# Mutations in a minibinder against a Thermoprotei CRM domain-containing protein

The target is a CRM domain-containing protein from Thermoprotei.

Target sequence: MSKKLKELKKYCQQRKPDVRIGKAGISEGILKEIDRRLEEQGIVKVKILKAAFNVEKKDRFQIAKEVAEKLGAVLVEVRGKTFTVYREKRARRKNLKPVRE

Starting binder sequence: GMDFSNPEAARDLLAILLALGVPYKDAYAIAMRLRREKAKLSDEELVSIFEEYMREKYGDEESPEDFFKNLEISKDAMRILLRQAARRRAAAAQ

Folding the sequences together gives this model.
């Protein structure tokens, strides 16, 4: 495997979460934070901490689906104890490829 | 579906694959191949191309059960993103 390919694989596999769900579970506060980041960047990677599993009594797939549903976002990946959600940004005047939903 | 004789189709597919977490090099190669072929593909044919890519790239990296669950989530996401792109095309035509 080339050095360049190894580095790209490392970045993809080691991308740090933007947001963490902890002991408050799927709270209004965490949903508002994820919503804000979705409006800013369109895609958000979320880590589910052990405390969140204890509070919610749900598996990682159930938590991920609930968050995506509550935010009107698309669940694009569940991997380990992280998941990724995507939502179209509003069109921007300088955006060469606007995404809208 | 998408008609890759239209240059916008390749750009739309590239954006969709990037949103699904496909690395840029791979997403670009898929989109440009379909553009060169001037392919006309249904949504499910596009999902099948994505599924083949995911199986080749990641089929060995997870347990079969986890891989299947994650793949189905990403395929469902792709169907949604393809529908959103079609809605944008329809709205732009009006």
């Amino acid at each position: 495997m080339s050095k360049k390919l190894k580095e790209l694989k490392k970045y993809c596999q080691q991308r740090k979460p933007d947001v963490r769900i902890g002991k408050a579970g799927i709270s209004e506060g965490i949903l508002k934070e994820i919503d804000r980041r979705l409006e800013e960047q369109g895609i958000v990677k979320v880590k589910i901490l052990k405390a969140a599993f204890n509070v919610e009594k749900k598996d990682r797939f159930q938590i991920a689906k609930e968050v995506a549903e509550k935010l009107g976002a698309v669940l694009v990946e569940v991997r380990g104890k992280t998941f990724t959600v995507y939502r179209e940004k509003r069109a921007r005047r300088k955006n060469l490829k606007p995404v809208r939903e | 579906g998408m008609d890759f004789s239209n240059p916008e189709a390749a750009r739309d597919l590239l954006a969709i694959l990037l949103a699904l977490g496909v690395p840029y090099k791979d997403a670009y190669a898929i989109a440009m191949r379909l553009r060169r072929e001037k392919a006309k593909l249904s949504d499910e044919e596009l999902v099948s191309i994505f599924e083949e890519y995911m199986r080749e790239k990641y089929g060995d990296e997870e347990s079969p059960e986890d891989f299947f669950k994650n793949l189905e989530i990403s395929k469902d996401a792709m169907r949604i993103l393809l529908r959103q792109a079609a809605r944008r095309r329809a709205a732009a035509a009006q």

All structures and binding changes described here are computed predictions, not measurements.

## S74F

After S74F, the binder is predicted to bind far more loosely. Its S74, in helix 4, hydrogen-bonds to the backbone of target V76, whereas the phenylalanine variant cannot be placed reliably on the target. The ring has no hydroxyl and is probably too large to sit so near the target's strand. The starting design remains the running best.

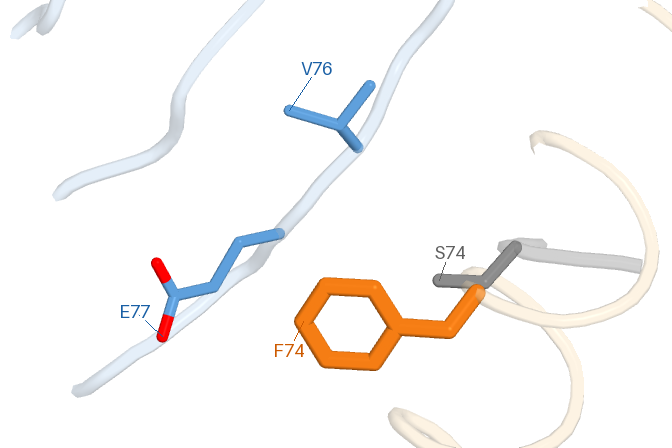
S74F beside target V76 and E77, with the old side chain gray, the new one orange and target residues blue. Only one of the repeated predictions is pictured each time, with dashes for its possible hydrogen bonds; the description keeps to bonds found in a majority of the models.

## K69R

Against the running best, K69R is predicted to give a better binder. In helix 4, K69 rests against target F61. Arginine keeps that contact and adds a salt bridge to target D59, plausibly because its broad guanidinium group can reach the carboxylate while the side chain stays on the ring. K69R is carried forward.

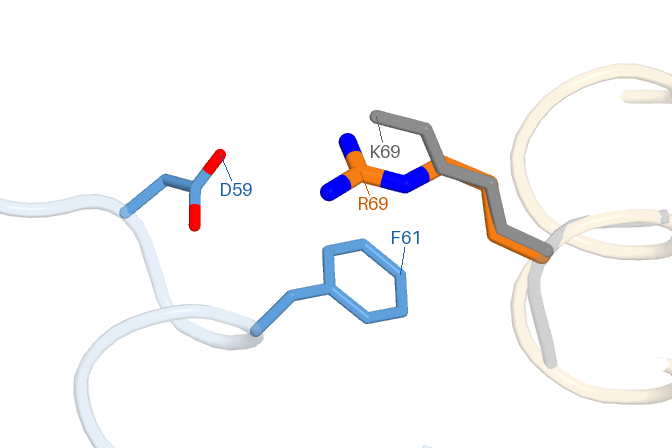
K69R with target D59 and F61, the old binder overlaid on the new pose.

## I73T and Q84D

For I73T with Q84D, predicted binding is sharply down. Both positions lie in helix 4, where I73 contacts target F61 and L75, and Q84 contacts target E88. The variant yields no dependable complex. Threonine offers less hydrophobic surface, and aspartate may be repelled by target E88, but their effects cannot be separated. Neither is kept.

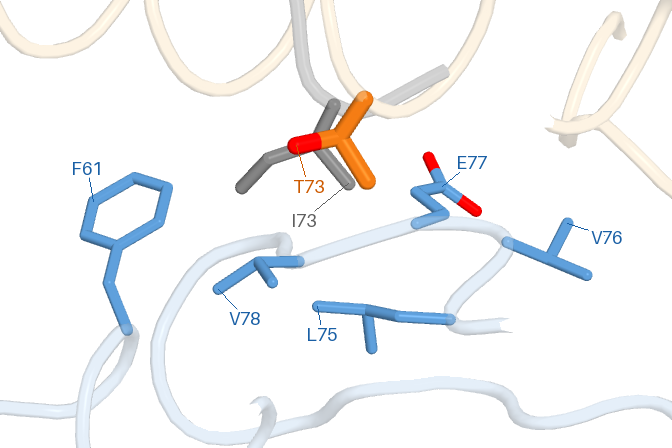
I73T with target F61 and L75 through V78.

## R11E and N70S

After R11E and N70S, the binder is expected to bind far more tightly. In helix 1, R11 only grazes target L5, while E11 settles against it. In helix 4, S70 gives up asparagine's packing against target F61 and V78 but keeps the hydrogen bond to the V78 backbone. Binder D66 also gains contact with target F61. The smaller serine may let the helix seat better, although either mutation could supply the gain. Both join the running best.

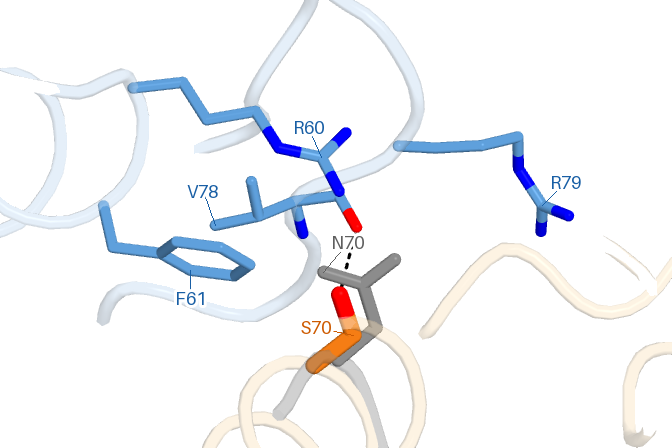
N70S with target R60, F61, V78 and R79.

## E62P and L81Q

Against the running best, E62P with L81Q is predicted to give a much poorer binder. Proline removes the salt bridge from loop residue E62 to target R60. In helix 4, Q81 still meets target Y86, but a polar amide probably suits the ring less well than leucine does. Binder L20 and D66 also lose contact with target V76 and F61, respectively. The pair is dropped.

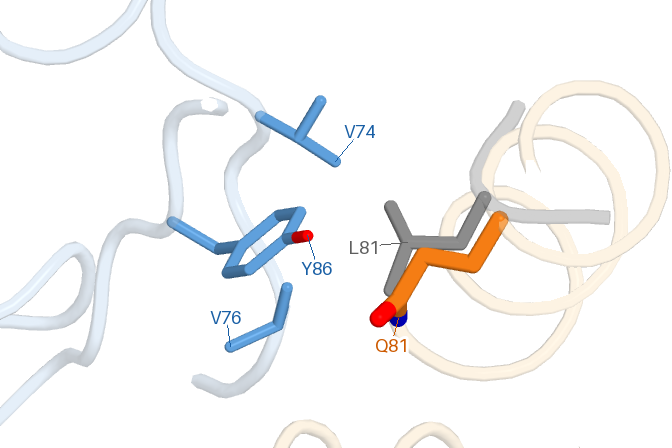
L81Q with target V74, V76 and Y86.

## Y28R and R69K

The prediction for Y28R with R69K is that binding stays about level. Position 28, in helix 2, has no lasting target contact with either side chain. K69 keeps target F61 but loses the bridge to target D59. That bridge may matter less in this background, or Y28R may compensate; the contacts do not say which. The running best retains Y28 and R69.

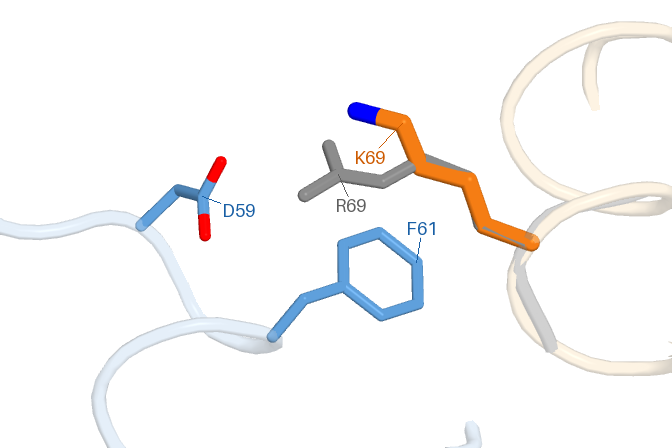
R69K with target D59 and F61.

## E61W and R69D

After E61W and R69D, modelled binding is far looser. In the binder's loop, W61 lies against target R79, which E61 only brushed. D69 still touches target F61, but replaces the bridge to target D59 with a potentially repulsive charge. Binder Y58, D66 and Q84 lose contacts with target R79, F61 and E88, respectively. New contacts from binder R87 and R88 to target V99 and L96 apparently do not compensate, and the variant is set aside.

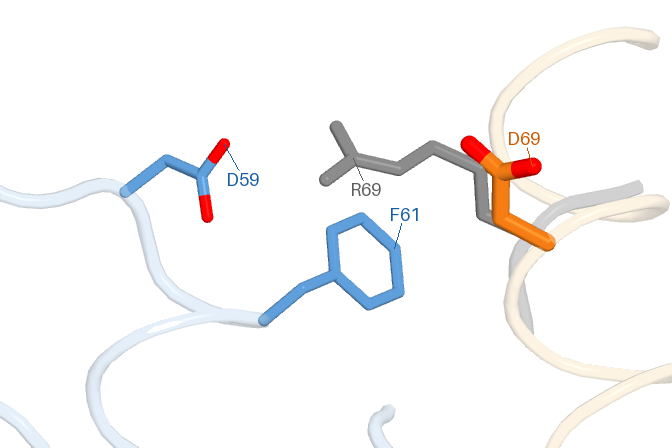
R69D with target D59 and F61.

## A15R and L81K

Compared with the running best, A15R with L81K is predicted to bind much more poorly. A15, in helix 1, lightly touches target L5 and L8, and binder L81 leans on target Y86. With both mutations, no reliable binding arrangement emerges. Each brings a long, charged side chain to a largely nonpolar surface, so either could be responsible. Neither is retained.

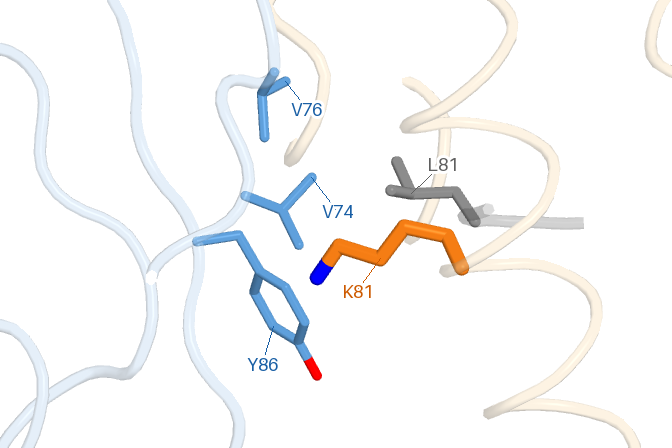
L81K with target V74, V76 and Y86.

## L81W

For L81W alone, computed binding is steeply down. Tryptophan keeps target Y86 and also reaches target I43 and V76. However, binder E11 and L14 leave target L5, which binder D12 and A15 now contact, and binder L18 leaves target L8. The bulky ring seems to gain local packing by disturbing helix 1, so L81 stays.

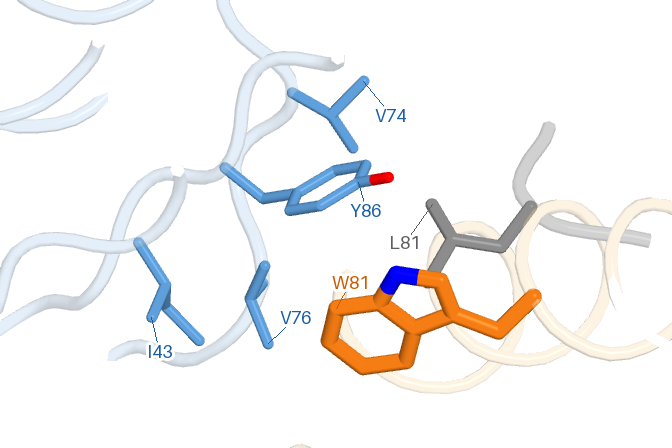
L81W with target I43, V74, V76 and Y86.

## L18E and I73L

After L18E and I73L, the binder is predicted to hold far more loosely. L18, in helix 1, contacts target L8 and K9, whereas glutamate finds no stable partner. L73 keeps target L75 but trades target F61 for V76 and E77. The binder shifts, and its E11, L14 and Y24 lose their contacts. Charge at a hydrophobic position and altered branching at 73 may both contribute. The pair is discarded.

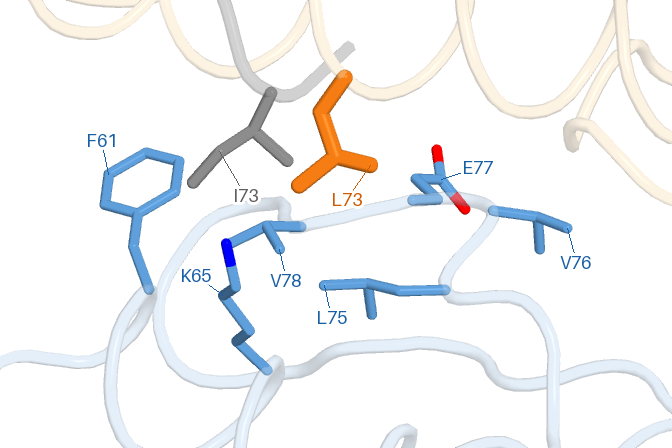
I73L with target F61, K65 and L75 through V78.

## Y58A and A77R

Against the running best, Y58A with A77R is expected to make a far weaker binder. Y58, in helix 3, lies against target R79 and hydrogen-bonds to it; alanine merely skims target R60 and G80. A77, in helix 4, sits on target V76, but R77 engages target D59 and Q62 with the binder docked differently. Arginine probably cannot fit the original site, so its new salt bridge need not signal improvement. Neither mutation is kept.

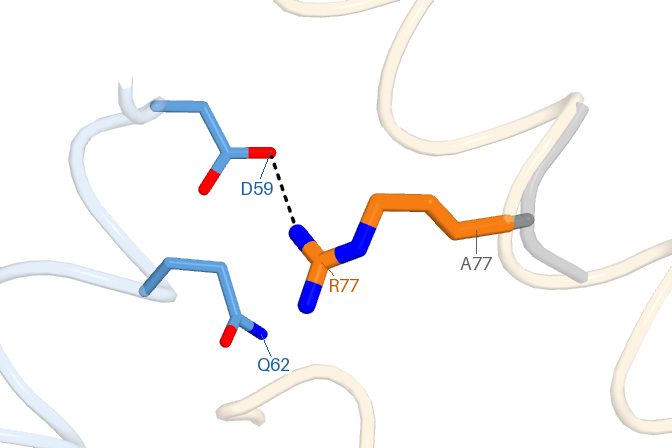
A77R with target D59 and Q62, the old binder overlaid on the new pose.

## E62A and A77G

The prediction for E62A with A77G is a large fall in binding. A62 cannot form the bridge to target R60, and G77 scarcely reaches target V76. Binder Y58 also loses its hydrogen bond to target R79, and binder Q84 leaves target E88. Glycine may additionally destabilize helix 4, though its share of the loss is unknown. The running best stands.

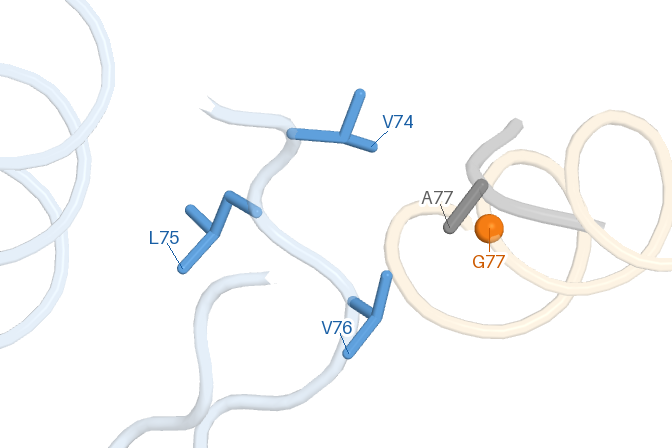
A77G with target V74, L75 and V76.

## E11Q and S74I

After E11Q and S74I, binding is computed to be far looser. Q11 leaves target L5 for faint contact with target P98 and V99, and I74 loses the hydrogen bond to the target V76 backbone. The binder shifts, gaining some packing while its L14, L18 and Y24 lose contacts with the target helix. Together with S74F, this suggests a need for a small polar residue at 74, though E11Q may contribute. Both mutations are dropped.

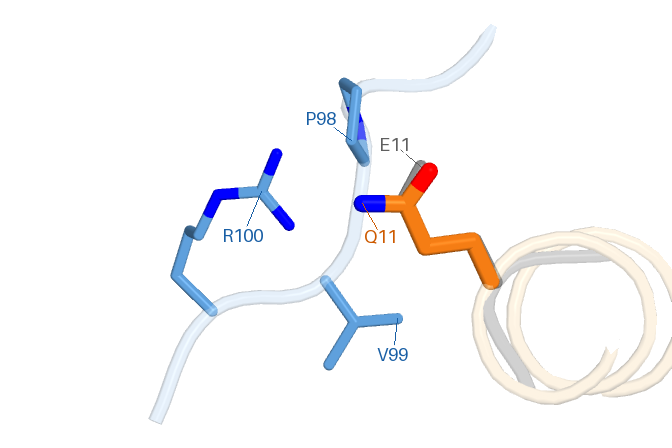
E11Q with target P98, V99 and R100, the old binder overlaid on the new pose.

## L18Q and Y24D

Against the running best, L18Q with Y24D is predicted to give a poorer binder. L18 contacts target L8 and K9, and Y24, in helix 2, contacts target M1 and K9. Neither polar replacement stays in touch with the target, which suggests that lost packing is the cost. Binder Q84 gains a hydrogen bond to target Y86, while binder Y58 loses one to target R79. The variant is not kept.

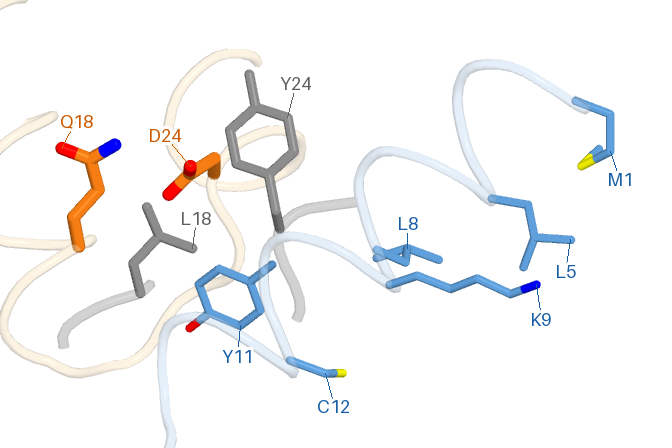
L18Q and Y24D with target M1, L5, L8, K9, Y11 and C12.

## R87E

For R87E, predicted binding is essentially flat. Neither side chain at this helix 4 position makes a persistent target contact, which probably explains why reversing the charge is tolerated. The running best keeps R87.

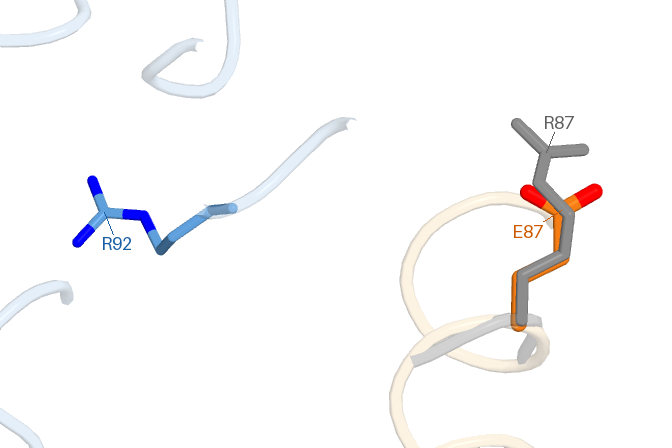
R87E with target R92.

## A19I and E61T

After A19I and E61T, the binder is expected to bind more tightly. In helix 1, A19 only brushes target L8, I43, V76, T84 and Y86, whereas isoleucine packs against all but T84. T61 gives up a faint contact with target R79, and binder L20 leaves target V76. Better filling of the hydrophobic patch is a plausible cause, although A19I is not tested alone. Both mutations are carried forward.

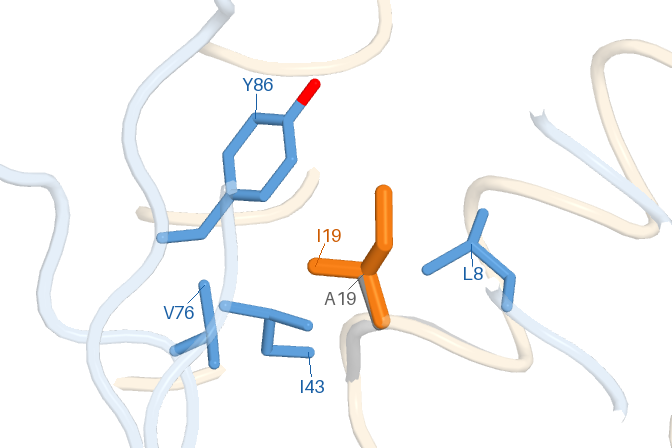
A19I with target L8, I43, V76 and Y86.

## R11E, A19I, E61T, K69R and N70S together

The best design overall carries these five mutations. Its interface is modelled with confidence, and it is predicted to bind far better than the starting design.

Final binder sequence: GMDFSNPEAAEDLLAILLILGVPYKDAYAIAMRLRREKAKLSDEELVSIFEEYMREKYGDTESPEDFFRSLEISKDAMRILLRQAARRRAAAAQ

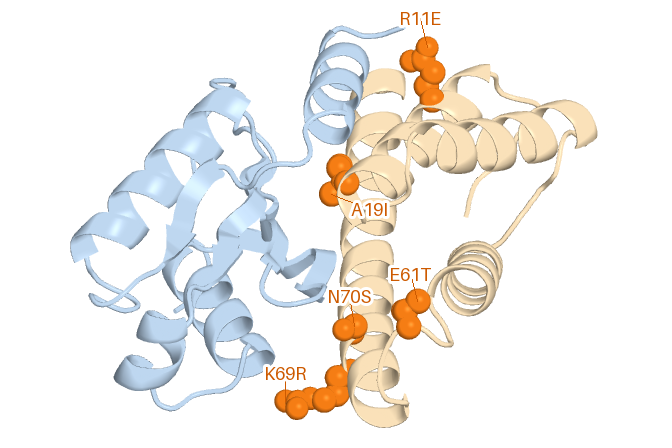
The final complex, with the target pale blue, the binder pale orange and side chains that differ from the start as orange spheres.

## What this target wants from a binder

The predictions favor a binder whose helix 4 lies closely along the target strand from V74 to V78. Serines at binder positions 70 and 74 hydrogen-bond to that backbone, and a small alanine at 77 rests on target V76. Aliphatic binder residues surround them: I73 on target F61 and L75, I80 on target V74, and L81 on target Y86.

They also favor hydrophobic side chains at binder positions 14, 18 and 19, which join E11 and Y24 in covering the target helix from L5 to C12; I19 reaches the strands as well. Binder Y58 lies on target R79, and complementary charges pair binder E62 and D66 with target R60, binder R69 with target D59, and binder R88 with target E88. Binder positions 28 and 87 appear tolerant.

Although much of the evidence comes from paired mutations, the predictions argue against bulk at 74, arginine or glycine at 77, threonine or leucine at 73, an acid at 69 or 24, loss of the acid at 62, polar residues at 18 or 81, and tryptophan at 81.